# Mutating a minibinder against a nucleotidyl transferase domain protein

Target, a polymerase nucleotidyl transferase domain-containing protein from Actinomycetota: MDLRPGLHLDDEALAEFAVRNGIRRLSLFGSALRDDFGPDSDVDLLVEFEPDRIPGLLQIAAMELELEHLVGRQVELRTYDDLSRQFRDDVVRSARPLHAA

Starting minibinder, 72 residues: RLNIDYDNMTKEELEAKIKELAEIADTPYHLSSAKKFLFYAKQGKDSEDAIKLVLKRLARVVDDKLAEEANQ

The site on the target combines a hydrophobic patch (I54, L57, L58, I60, A61, L65) with a polar region (E64, E76, R78, D82, S84). The binder meets it with helices 2 and 3. Every structure and outcome here comes from computation, and none has been measured at the bench. Each design is built on and compared with the template, the best design so far, which is initially the starting sequence.

## 1. L53Y

Binder L53, in helix 3, rests against target A61 and L65. Tyrosine here is predicted to be strongly damaging. It retains target L65, but both it and binder R57 lose target A61, suggesting that the ring fits this surface less well than leucine.

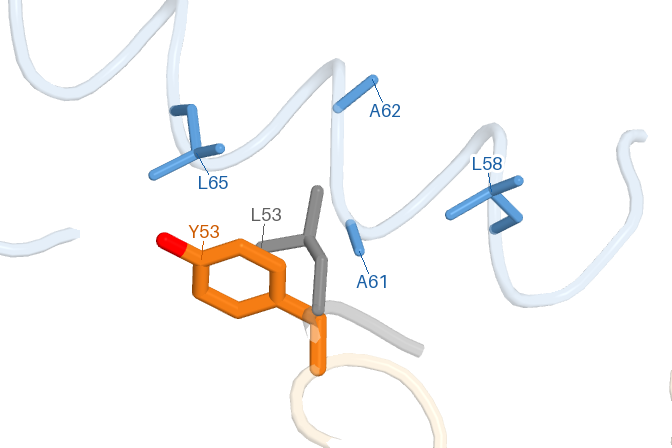
L53Y, with the old side chain gray, the new one orange, and target L58, A61, A62 and L65 blue. The close-ups each come from a single predicted structure, whose polar contacts are dashed; the text counts only contacts that most of the models share.

## 2. D46L + L53Y

The same tyrosine is paired with a mutation of binder loop residue D46, which grazes target L58. The pair is predicted to be severely damaging. L46 remains peripheral, while Y53 touches target A61 and L65 and hydrogen-bonds to target E64. Binder A50 and V54 lose target L58, so the new bond may come at the expense of hydrophobic packing.

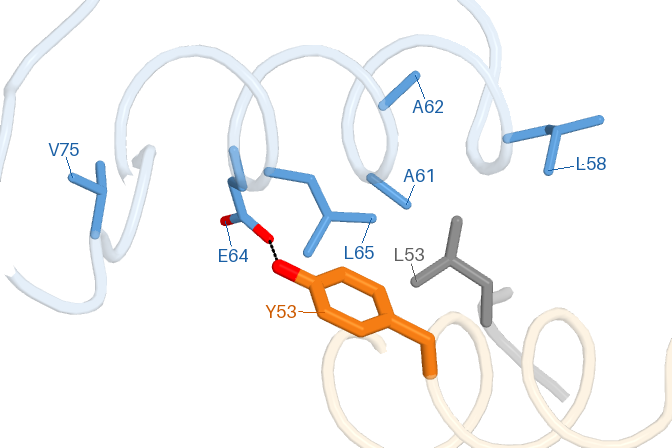
L53Y near target A61, E64 and L65.

## 3. Y29A

In helix 2, binder Y29 lies against target I54, L57 and I60 and hydrogen-bonds to the backbone of target P55. Alanine is predicted to be highly damaging. The modelled complex is too uncertain to interpret, but a methyl group probably cannot replace the ring and its hydroxyl.

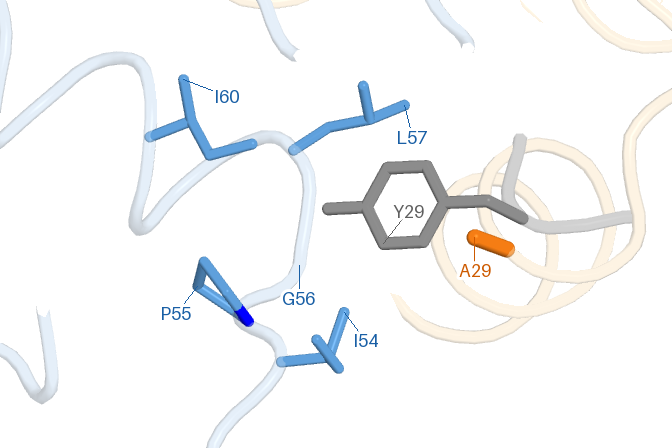
Y29A with target I54, P55, L57 and I60.

## 4. D46E

Binder D46 only brushes target L58 from its loop. Lengthening it to glutamate is predicted to be advantageous, and D46E enters the template. E46 is just as peripheral, but binder Y29 gains hydrogen bonds to the backbone of target G56 and L57. The benefit may be indirect, since E46's own contacts do not explain it.

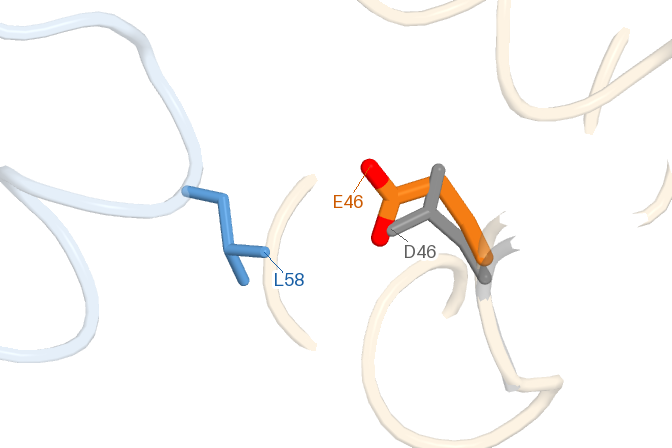
D46E beside target L58.

## 5. R57W + L58V

In helix 3, binder R57 lies across target I60 and A61, forms a salt bridge with target E64 and hydrogen-bonds to the target L77 backbone. Binder L58 touches target L57. Together the mutations are predicted to be strongly damaging. W57 keeps the packing without the polar bonds, and V58 hardly reaches target L57. Either loss could be responsible.

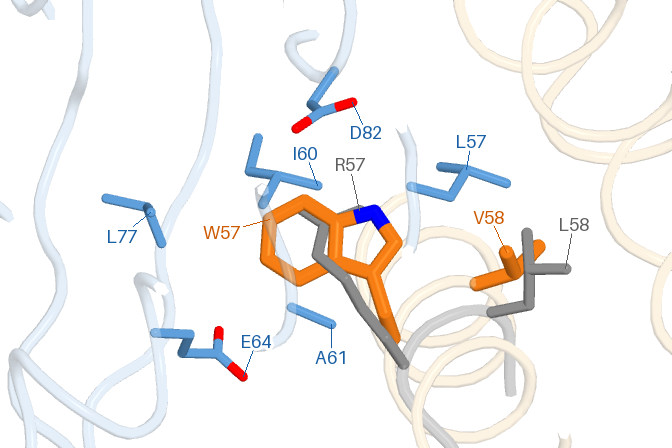
R57W + L58V with target L57, I60, A61, E64 and L77.

## 6. Y29H

Binder Y29 now bonds to the target backbone at P55, G56 and L57 while covering target I54, L57 and I60. The prediction for histidine is damaging. Only the bond to target P55 survives. Taken with Y29A, this suggests that the position needs a large hydrophobic ring as well as a hydrogen-bonding group.

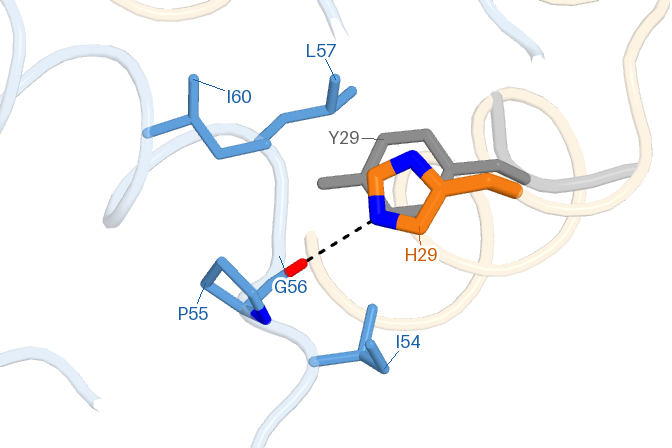
Y29H among target I54, P55, G56, L57 and I60.

## 7. R60I

Binder R60, in helix 3, forms a salt bridge with target E64. Isoleucine is predicted to be severely damaging. It merely skims target E76 and R78, binder Y29 loses some contacts, and binder E68 loses a salt bridge to target R78. A long, positive side chain likely suits this acidic spot better.

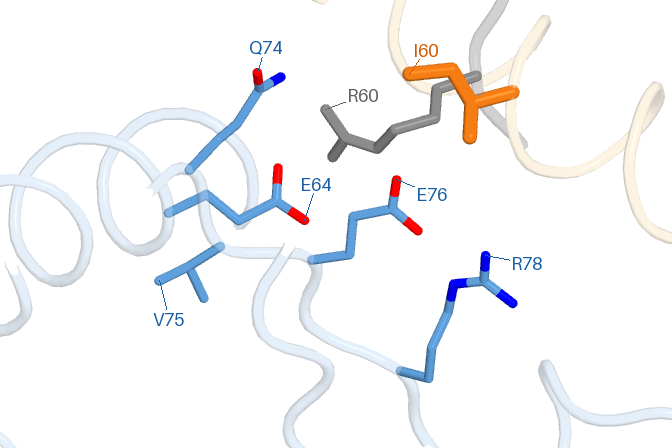
R60I near target E64, E76 and R78.

## 8. V54R

From helix 3, binder V54 nestles against target L57 and L58. A change to arginine is predicted to be highly damaging. No reliable arrangement of the complex emerges, though a long, charged side chain is plausibly hard to accommodate against these leucines.

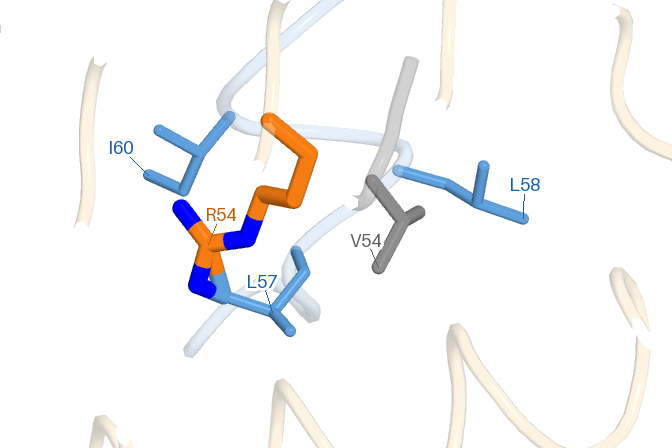
V54R with target L57, L58 and I60.

## 9. S33V

Binder S33, in helix 2, touches target L57. Valine is predicted to be strongly damaging. It adds contact with target G56, and binder H30 and R57 gain bonds to target D82. However, binder Y29 loses its packing against target L57 and its bonds to the target G56 and L57 backbone. The branched side chain may crowd Y29 out of place.

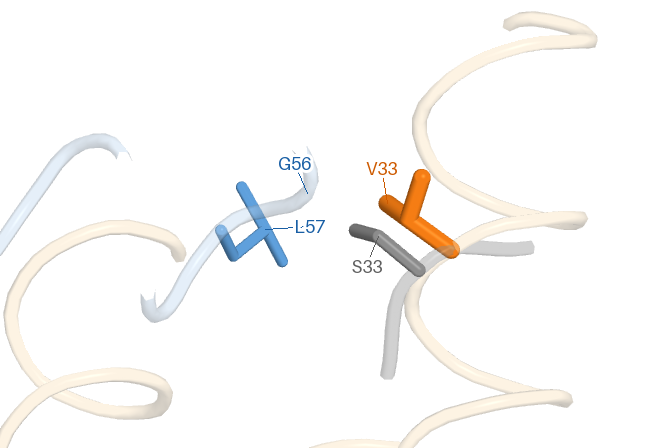
S33V beside target G56 and L57.

## 10. D64N

Binder D64, in helix 3, forms a salt bridge with target R78 but sits near the like charge of target E76. Asparagine is predicted to be advantageous, so D64N joins D46E in the template. N64 hydrogen-bonds to target E76 and still touches target R78. Binder R57 gains a salt bridge to target D82, and binder E68 a bond to the target S84 backbone. Relieving the repulsion probably outweighs the lost ion pair.

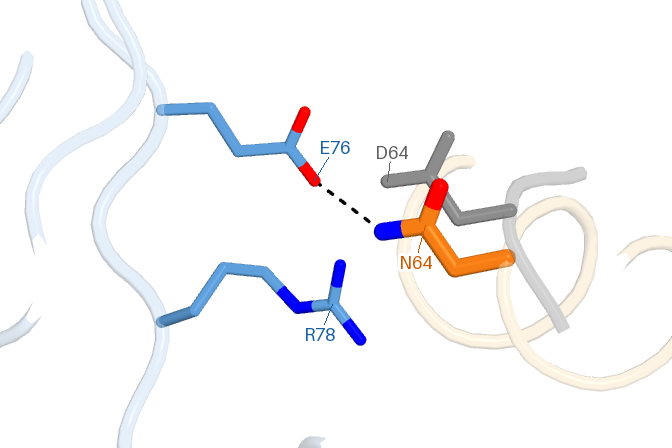
D64N with target E76 and R78.

## 11. L58Y

Binder L58 leans on target L57 from helix 3. Its mutation to tyrosine is predicted to be severely damaging. The binder cannot be placed with confidence, so crowding by the larger ring is only a guess.

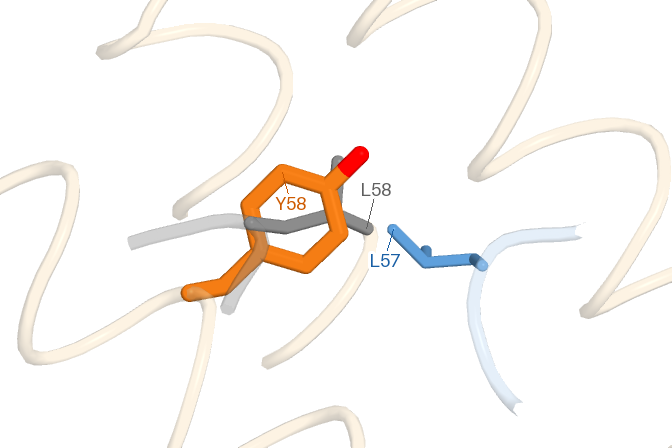
Binder L58Y next to target L57.

## 12. A50F

Binder A50, in helix 3, meets target L58. Phenylalanine is predicted to be damaging. It touches the same leucine and finds no new partner. The contacts leave the decline unexplained, although space may be limited.

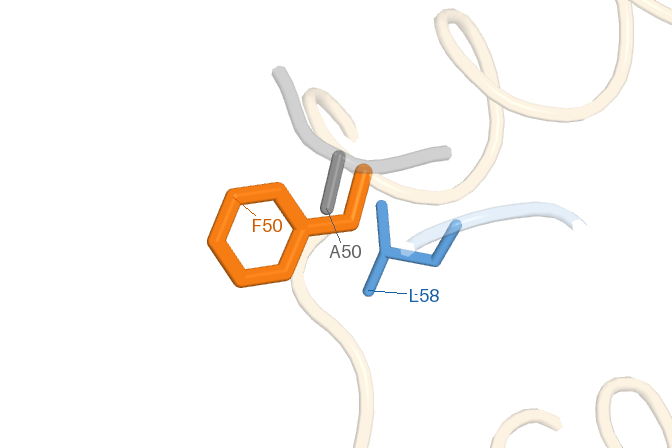
A50F beside target L58.

## 13. E68F

In helix 3, binder E68 pairs with target R78 and lies against target S84, hydrogen-bonding to its backbone. Here phenylalanine is predicted to be highly damaging. The ring reaches target S84, Q86 and F87, but this packing apparently cannot repay the lost salt bridge and hydrogen bond.

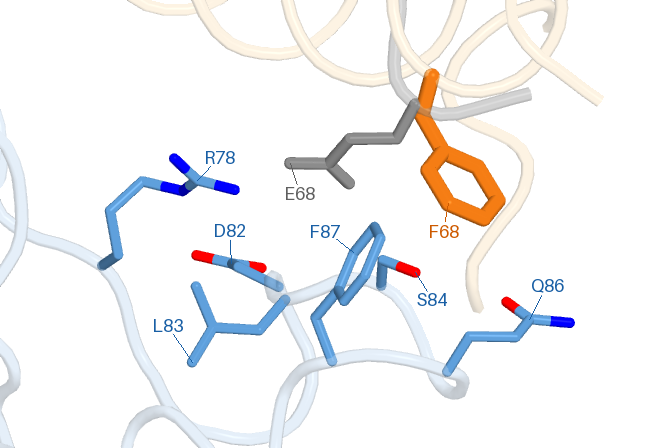
E68F with target R78, S84, Q86 and F87.

## 14. H30Y + K45Y

Binder H30, in helix 2, makes glancing contact with target L57 and D82, while binder loop residue K45 has no lasting target partner. The combination is predicted to be advantageous, and the template takes both mutations. Y30 settles against target L57 and D82 and hydrogen-bonds to the latter, whereas Y45 remains unengaged. The longer reach of Y30 is a plausible explanation, but neither mutation is tested alone.

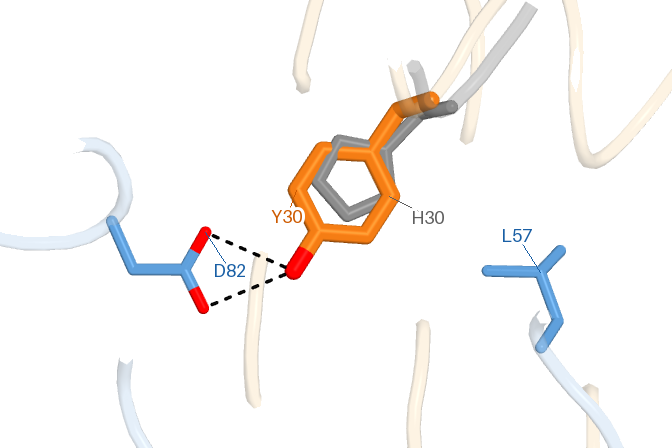
H30Y with target L57 and D82.

## 15. E68K

Binder E68 holds its salt bridge to target R78 and its bond to the target S84 backbone, and touches target S84 and F87. Reversing its charge is predicted to be damaging. K68 keeps only the packing with target S84, and binder N64 loses target R78. As with E68F, the missing carboxylate is the likely cause.

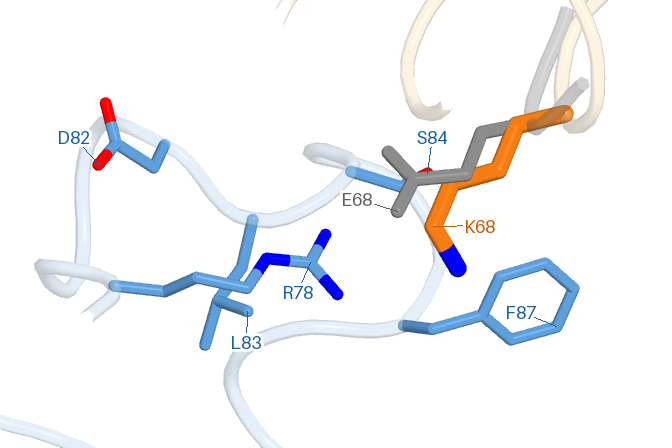
E68K near target R78, S84 and F87.

## 16. F37H

Binder F37, in helix 2, covers target L58. Histidine in its place is predicted to be strongly damaging. The smaller, more polar ring scarcely reaches the leucine and probably leaves it less well buried.

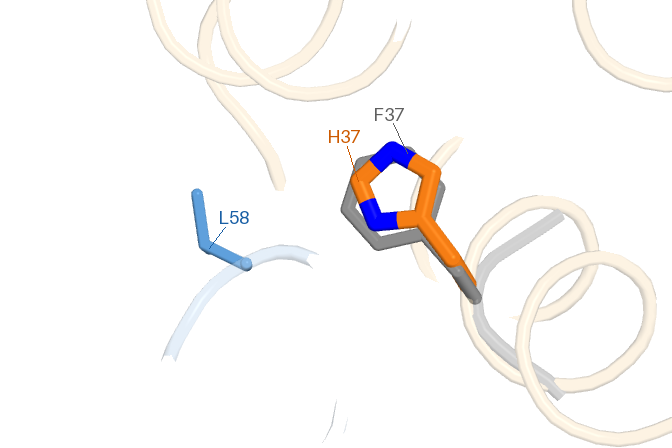
F37H beside target L58.

## 17. A34F + R57Y

Binder A34, in helix 2, grazes target L57. Binder R57 spans target I60 and A61, forms salt bridges with target E64 and D82, and bonds to the target L77 backbone. This design is predicted to be severely damaging. Its modelled interface is unreliable, and either added bulk at position 34 or loss of the arginine could be to blame.

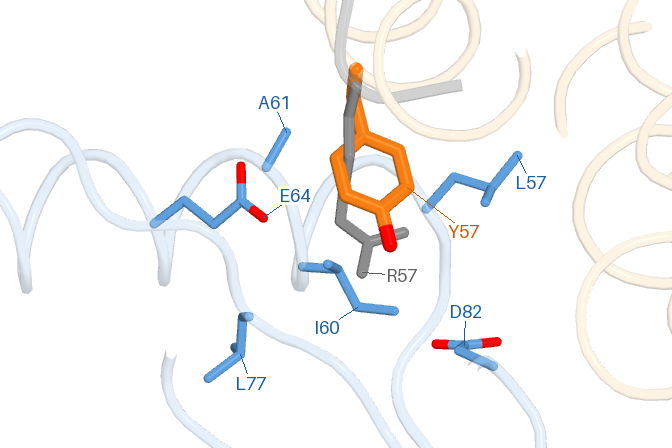
R57Y with target I60, A61, E64, L77 and D82.

## The resulting design

The best design carries H30Y + K45Y + D46E + D64N: RLNIDYDNMTKEELEAKIKELAEIADTPYYLSSAKKFLFYAKQGYESEDAIKLVLKRLARVVDNKLAEEANQ

Together these mutations are predicted to be strongly advantageous relative to the start, and the interface is modelled with confidence.

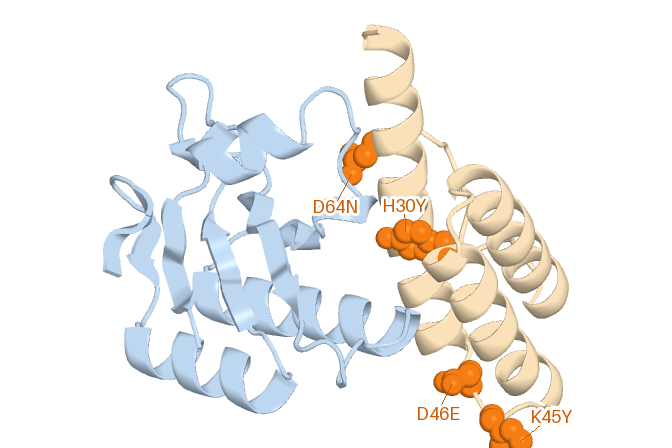
The final complex, with the target pale blue, the binder pale orange and the mutated side chains as orange spheres.

## What this target wants from a binder

Over the target's hydrophobic patch, the predictions favor aromatic residues at binder Y29 and F37, aliphatic ones at binder L53 and V54, and small ones at binder S33 and A50. Leucine also appears to suit binder position 58. Tyrosine at binder position 30 reaches target D82, though its benefit is seen only alongside K45Y. Glutamate is favored over aspartate at binder position 46, perhaps indirectly.

In the polar region, the predictions favor matched charges: binder R57 and R60 facing the target acids E64, E76 and D82, binder E68 facing target R78, and neutral N64 on the binder where target E76 and R78 lie together. They argue against enlarging binder positions 33, 50, 53 and 58, shrinking the rings at 29 and 37, putting arginine at 54, or trading salt bridges for hydrophobic contact.